Engineer: The target is a bacterial NADPH-dependent FMN reductase-like domain-containing protein.

Target sequence: MTIKLLAFSGSSRRDSLNGRLLAAGVAAARAQGAEVTLLDLRELALPIYDGDLEAESGLPAGAFAFRRALAAHHALLVASPEYNGLFSPLLKNAVDWASRPVAGEAQPFSGRVAGLLAASPGALGGMRALPVVRQLFNNLGVLVTPGMLSLPHADQAFAADGQLLDATRRKALDRVVGDLLATAGALRPPTA

Starting minibinder: SREKIRKFARELQQSQDAFLMFGYEGQAYLIYAFLKELFPEIPPEKIEAFTETPEFKELKQELLELLANNASEDEIFEKLEEIVEAFEEYVRNN

All structures and changes in binding discussed here are computed predictions rather than measurements.

The first trial makes Ser15→Val/Glu25→Asp/Glu37→Val in the binder. Ser15 rests against the target's Arg128, Glu25 forms a salt bridge with its Arg175, and Glu37 hydrogen-bonds to its His153. How is binding affected?

Analyst: Unfavourably: predicted binding suffers. The variant has no reliably modelled placement, so contacts cannot tell us which substitution is responsible.

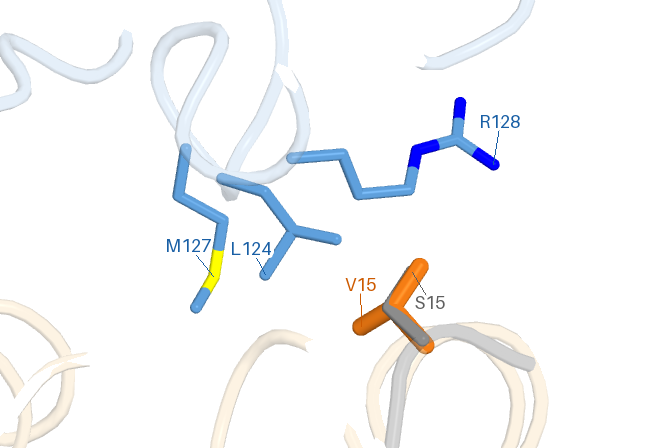
Ser15→Val is shown with the old side chain gray, the new one orange, and the target's Leu124, Met127 and Arg128 blue. These views use one predicted model apiece and draw its polar contacts as dashes; the discussion ignores those that don't recur across predictions.

Engineer: Take Glu25→Val/Tyr32→Arg/Glu48→Asp. Glu25 pairs with the target's Arg175, Tyr32 hydrogen-bonds to its Asp166 and Thr168, and Glu48 touches its Thr168 and pairs with its Lys171. Is this variant worse than the starting design?

Analyst: Yes, it is predicted to be far worse, with no dependable binding geometry. Disturbing several polar contacts at once may be the cost.

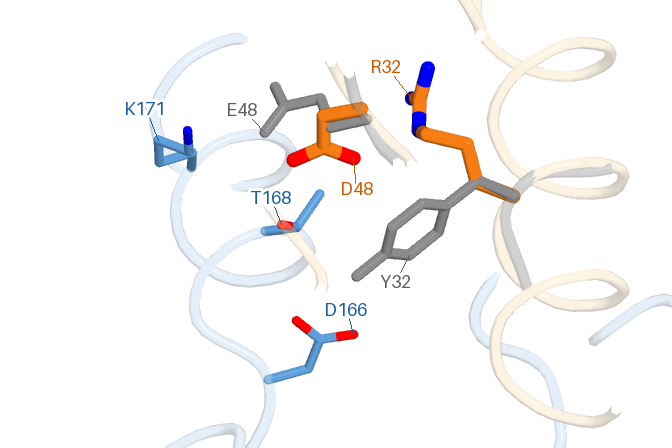
Tyr32→Arg/Glu48→Asp is overlaid on the earlier design's pose, beside the target's Asp166, Thr168 and Lys171.

Engineer: Next is Leu12→Phe/Phe19→Tyr/Lys36→Tyr. Leu12 grazes the target's Leu124, Phe19 lies against its Met127, and Lys36 forms a salt bridge with its Asp166. Where does this land?

Analyst: Below the starting design in predicted binding. Tyrosine cannot keep lysine's charge pairing, but the modelled complex is too uncertain to establish a cause.

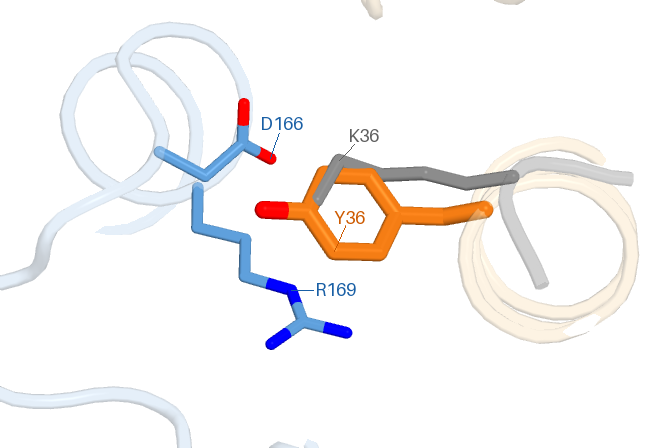
Lys36→Tyr appears with the target's Asp166 and Arg169.

Engineer: In Ser15→Trp/Tyr29→Trp/Glu37→His, the old residues meet the target's Arg128, Arg169 and His153, respectively. What is the effect?

Analyst: Binding is expected to suffer, so the starting design remains the running best. No trustworthy placement emerges, and crowding by the tryptophans is only a guess.

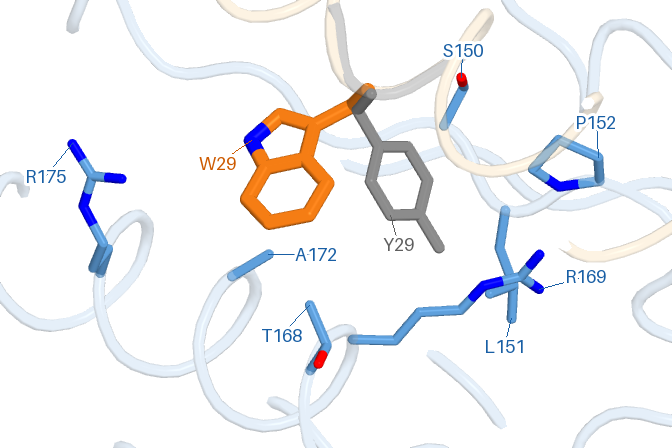
Tyr29→Trp is shown among target residues including Pro152, Arg169 and Ala172.

Engineer: Ala33→Asp changes a residue in the binder's second helix that sits against the target's Pro152. Is it worse than the running best?

Analyst: No, it is predicted to be far better, and it is carried forward. Asp33 keeps that contact and gains a salt bridge with the target's Arg169. This pairing probably outweighs repulsion from the target's nearby Asp166.

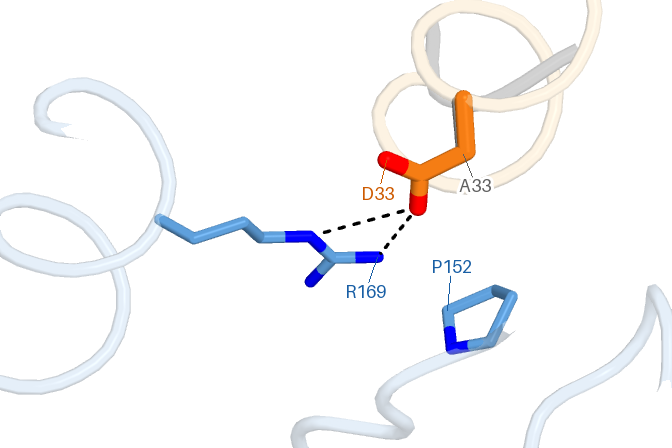
Ala33→Asp appears beside the target's Pro152 and Arg169.

Engineer: Gly23→Asp lies in the loop between the binder's first two helices, where glycine makes no lasting target contact. Where does it land?

Analyst: On par in the predictions, so it is not kept. Asp23 brushes the target's Pro146 and Gly147. Elsewhere, gains and losses may cancel: for example, the binder's Tyr32 and Asp33 gain packing against the target's Arg169, while its Met21 loses a backbone hydrogen bond to the target's Arg134.

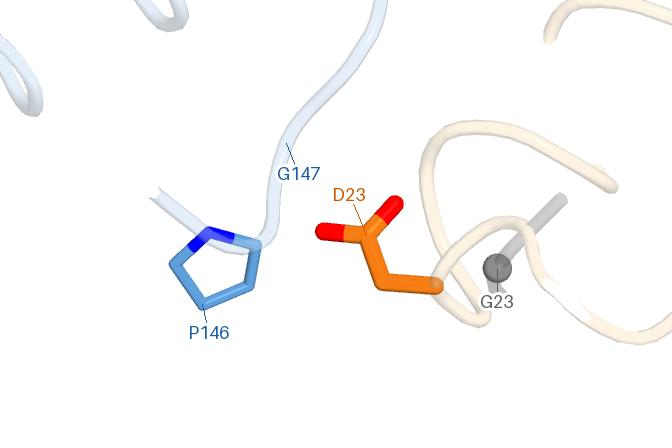
Gly23→Asp is shown near the target's Pro146 and Gly147.

Engineer: The binder's Tyr29 now lies against the target's Thr168, Arg169 and Ala172. How would you characterise Tyr29→Phe?

Analyst: Unfavourable: computed binding weakens. Of those contacts, Phe29 retains only Arg169, suggesting that in this setting the ring sits less snugly without its hydroxyl.

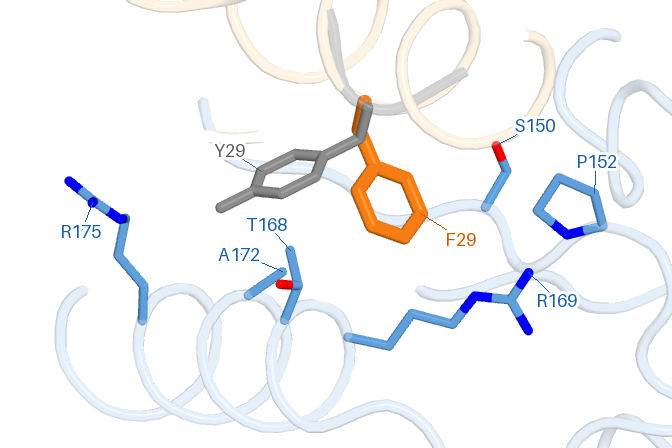
Tyr29→Phe appears with target residues including Thr168, Arg169 and Ala172.

Engineer: Met21→Gln/Gly23→Asp/Tyr29→Phe combines those two substitutions with one at Met21, which touches the target's Pro131 and makes the backbone bond to its Arg134. Is this worse than the running best?

Analyst: No, predicted binding is better, and all three are kept. Gln21 stays against the target's Pro131 and hydrogen-bonds to its Arg134, while Asp23 skims its Pro146 and Gly147. Phe29 holds tyrosine's contacts and also reaches the target's Leu149 and Leu151, suitable partners for a nonpolar ring. The binder's Asp33 gains a hydrogen bond to the target's His153. Neither Asp23 nor Phe29 helps alone, so the benefit may come from Gln21 or from the combination.

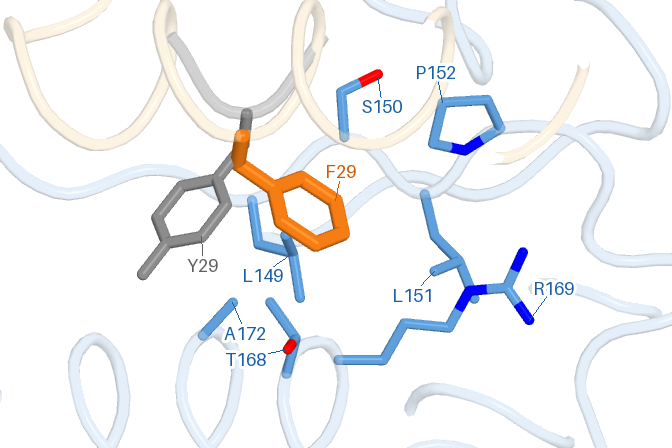
Tyr29→Phe is shown with target residues including Leu149, Leu151 and Arg169.

Engineer: Consider Ala18→Trp/Asp33→Phe/Glu37→Gln. Ala18 touches the target's Met127 and Arg128, Asp33 engages its Pro152, His153 and Arg169, and Glu37 leans on its His153. Where does this fall?

Analyst: Far below the running best in predicted binding, with no credible docked arrangement. Phenylalanine cannot make aspartate's salt bridge, and tryptophan may not fit in alanine's space, though neither effect is isolated.

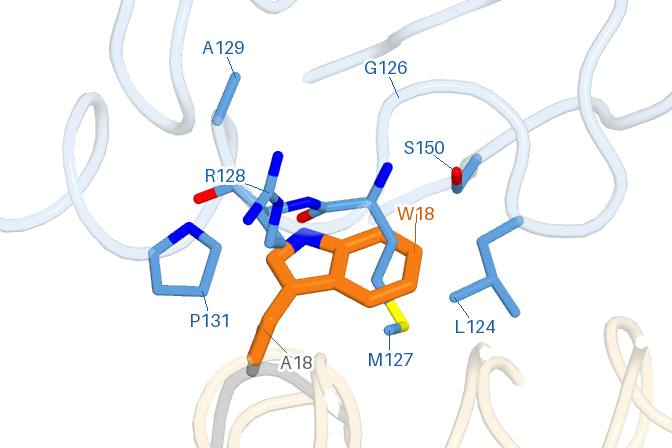
Ala18→Trp is overlaid on the earlier design's pose, near the target's Met127, Arg128 and Pro131.

Engineer: With Glu11→Trp/Ser15→Leu/Glu37→Phe, the outgoing residues contact the target's Leu124, Arg128 and His153, respectively. What happens to binding?

Analyst: It is predicted to suffer greatly. Those contacts persist, while Trp11 adds the target's Ala123 and Leu15 adds its Leu124 and Met127. However, the binder's Gln21 loses its hydrogen bond to the target's Arg134. The extra bulk may shift the binder out of a better fit.

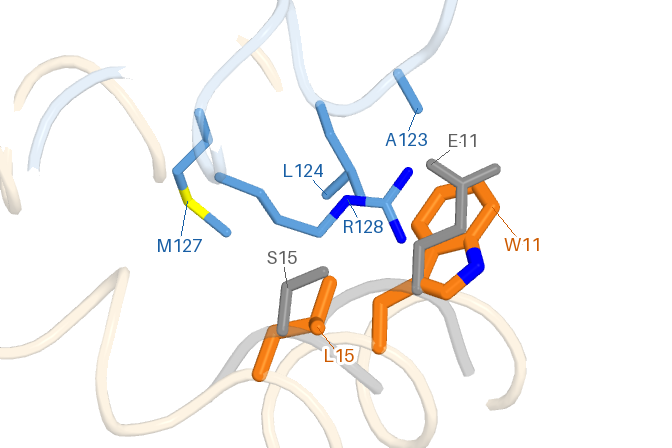
Ser15→Leu/Glu11→Trp appears with the target's Ala123, Leu124, Met127 and Arg128.

Engineer: Now take Glu11→Leu/Glu25→Tyr/Glu48→Asn. Glu11 touches the target's Leu124 and Glu25 its Arg175, while Glu48 hydrogen-bonds to its Thr168 and pairs with its Lys171. Is this variant worse?

Analyst: No, the predictions are comparable, and the running best stays. Leu11 and Tyr25 keep the same partners. Asn48 touches the target's Thr168 without the hydrogen bond or salt bridge, which suggests those are dispensable here.

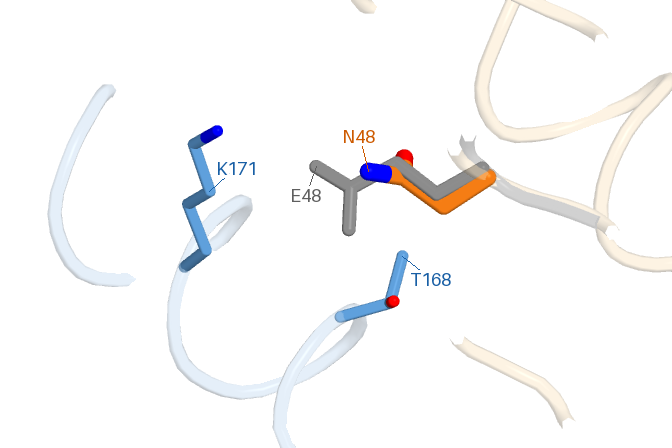
Glu48→Asn is shown beside the target's Thr168 and Lys171.

Engineer: In Phe22→Tyr/Asp23→Gly/Asp33→Asn, Phe22 nestles among the target's Met127, Leu130, Met148 and Ser150. Asp23 grazes its Pro146 and Gly147, and Asp33 bonds to its His153 and Arg169. Where does this land?

Analyst: Below the running best, as modelled. Tyr22 adds hydrogen bonds to the target's Ser150, and Gly23 makes no stable contact. Asn33 trades the salt bridge with the target's Arg169 for a hydrogen bond and loses the bond to its His153. Removing that charge plausibly costs more than the new bonds return.

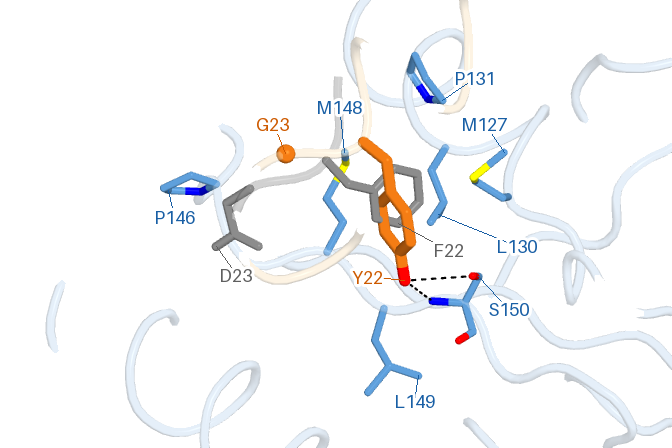
Phe22→Tyr/Asp23→Gly appears with target residues including Met127, Pro146, Met148 and Ser150.

Engineer: The binder's Ser15 rests on the target's Arg128. What is the effect of Ser15→Ala alone?

Analyst: Neutral: predicted binding is essentially unaltered, and serine stays. Alanine keeps the same contact, so the hydroxyl seems to contribute little.

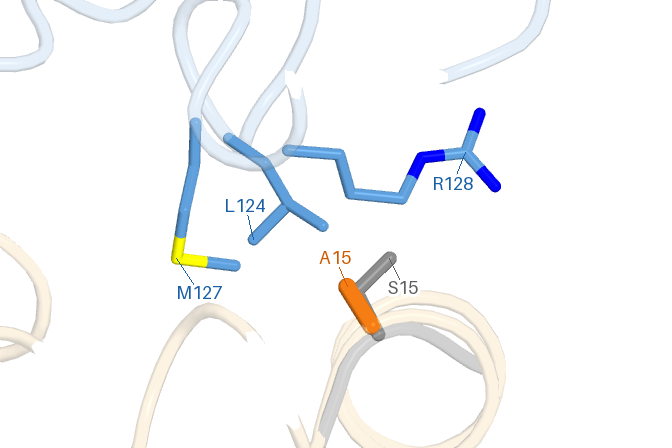
Ser15→Ala is shown with the target's Leu124, Met127 and Arg128.

Engineer: Asn70→Arg changes a binder loop residue with no persistent target contact. Is it worse than the running best?

Analyst: No, their computed binding is comparable, and it is not adopted. Arg70 finds no steady partner either, so its charge is probably too remote to matter.

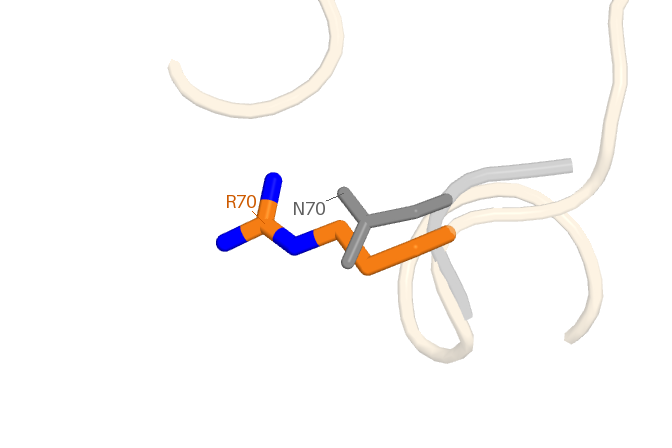
Asn70→Arg is shown with no target residue close enough to draw.

Engineer: Next is Ser15→Trp/Phe19→Tyr/Phe29→Gln. Ser15 meets the target's Arg128, Phe19 its Met127, and Phe29 its Leu149, Leu151, Thr168, Arg169 and Ala172. Where does this variant stand?

Analyst: Far below the running best in the predictions. Trp15 and Tyr19 keep their partners, but Gln29 retains only the target's Ala172. The binder's Ala18 also leaves the target's Met127 and Arg128. Both lost aromatic packing and added bulk on the first helix could contribute.

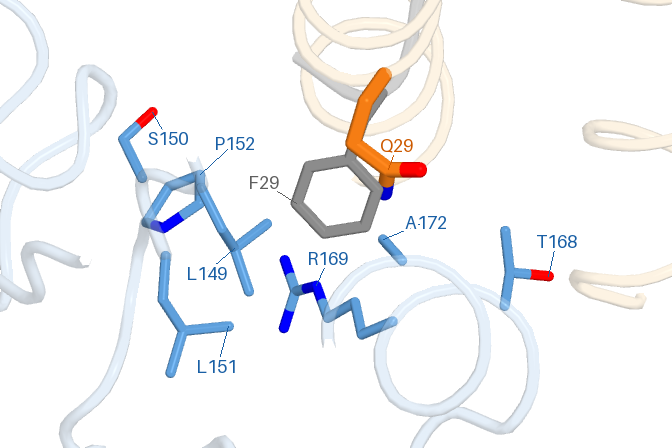
Phe29→Gln appears among target residues including Leu149, Leu151 and Ala172.

Engineer: For Glu37→His/Glu48→Ala/Lys60→Phe, Glu37 touches the target's His153, Glu48 bonds to its Thr168 and Lys171, and Lys60, in the binder's fourth helix, has no regular target partner. How does binding respond?

Analyst: Favourably: predicted binding improves, and this becomes the running best. His37 stays against the target's His153, Ala48 only brushes its Thr168, and Phe60 makes no lasting contact. These contacts do not explain the gain, and no single substitution can take the credit.

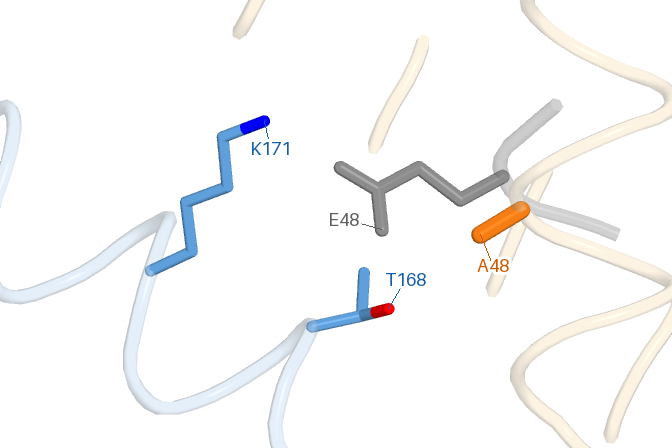
Glu48→Ala is shown beside the target's Thr168 and Lys171.

Engineer: Take Phe8→Ile/Phe22→Val/Pro44→Lys. Phe8 covers the target's Ala123 and Leu124, Phe22 contacts its Met127, Leu130, Pro131, Met148 and Ser150, and Pro44 touches its Asp166. Is this worse?

Analyst: Yes, binding is expected to be far worse. Ile8 and Lys44 make only glancing contacts, and Val22 keeps just the target's Met127. The smaller side chains at binder positions 8 and 22 probably leave hydrophobic surface uncovered.

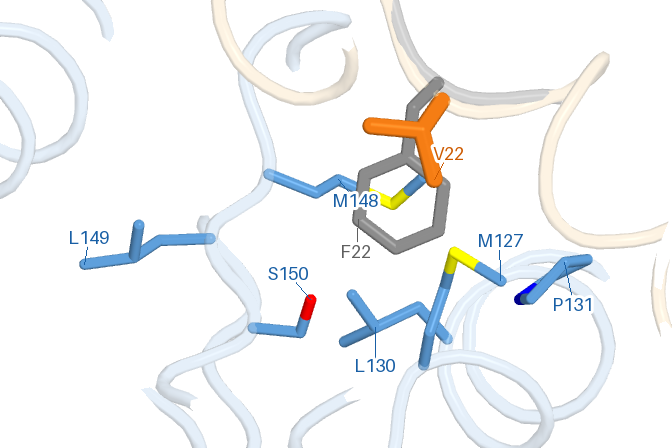
Phe22→Val appears with target residues including Met127, Leu130 and Met148.

Engineer: In Ser15→Tyr/His37→Leu/Ala48→Ser, Ser15 touches the target's Arg128, His37 lies against its His153, and Ala48 skims its Thr168. Where does this land?

Analyst: Far below the running best in predicted binding. Those contacts remain, and Tyr15 adds the target's Leu124, so they offer no clear explanation. Bulk at binder position 15 is again a suspect.

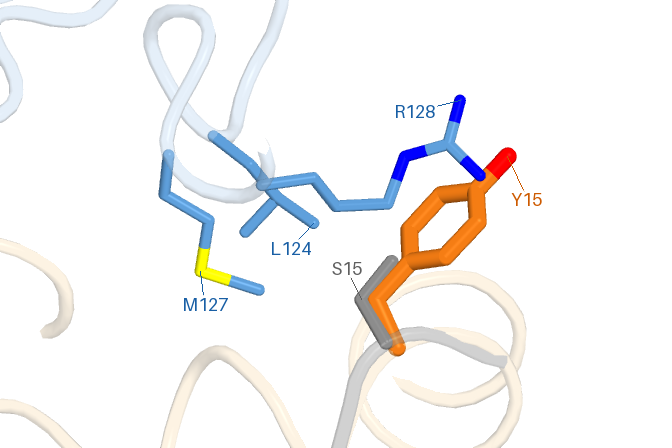
Ser15→Tyr is shown with the target's Leu124, Met127 and Arg128.

Engineer: Which design is best overall?

Analyst: The one carrying Met21→Gln/Gly23→Asp/Tyr29→Phe/Ala33→Asp/Glu37→His/Glu48→Ala/Lys60→Phe. It is predicted to bind far better than the start, and its interface is modelled with confidence.

Final sequence: SREKIRKFARELQQSQDAFLQFDYEGQAFLIYDFLKHLFPEIPPEKIAAFTETPEFKELFQELLELLANNASEDEIFEKLEEIVEAFEEYVRNN

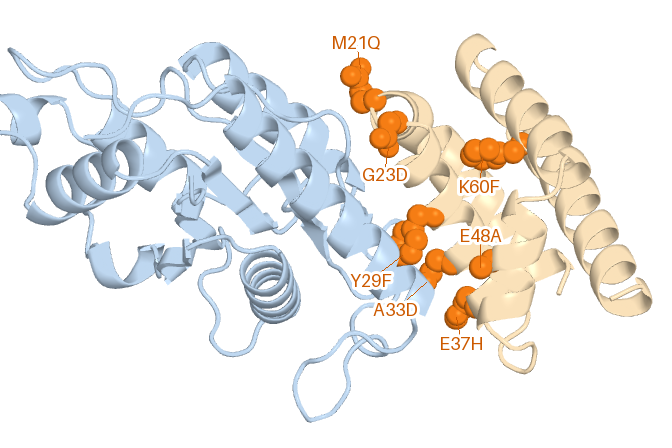
The final complex shows the target in pale blue, the binder in pale orange, and side chains that differ from the start as orange spheres.

Engineer: What does this target want from a binder?

Analyst: The predictions most clearly favour aspartate at binder position 33, pairing with the target's Arg169 and hydrogen-bonding to its His153. They also favour aromatic packing: the binder's Phe22 against the target's Met127, Leu130 and Met148, and a ring at binder position 29 against the target's Thr168, Arg169 and Ala172. Tyrosine does better there in a direct swap, while phenylalanine succeeds alongside the binder's Gln21 and Asp23, which in the final model bond to the target's Arg134 and Arg175, respectively.

They favour keeping binder positions 15 and 18 small, opposite the target's Arg128, whereas the salt bridge from binder position 48 appears expendable. They disfavour bulk at 15 and 18, replacing the rings at 22 or 29 with smaller side chains, and removing the charge at 33, although those warnings come from trials with several substitutions at once.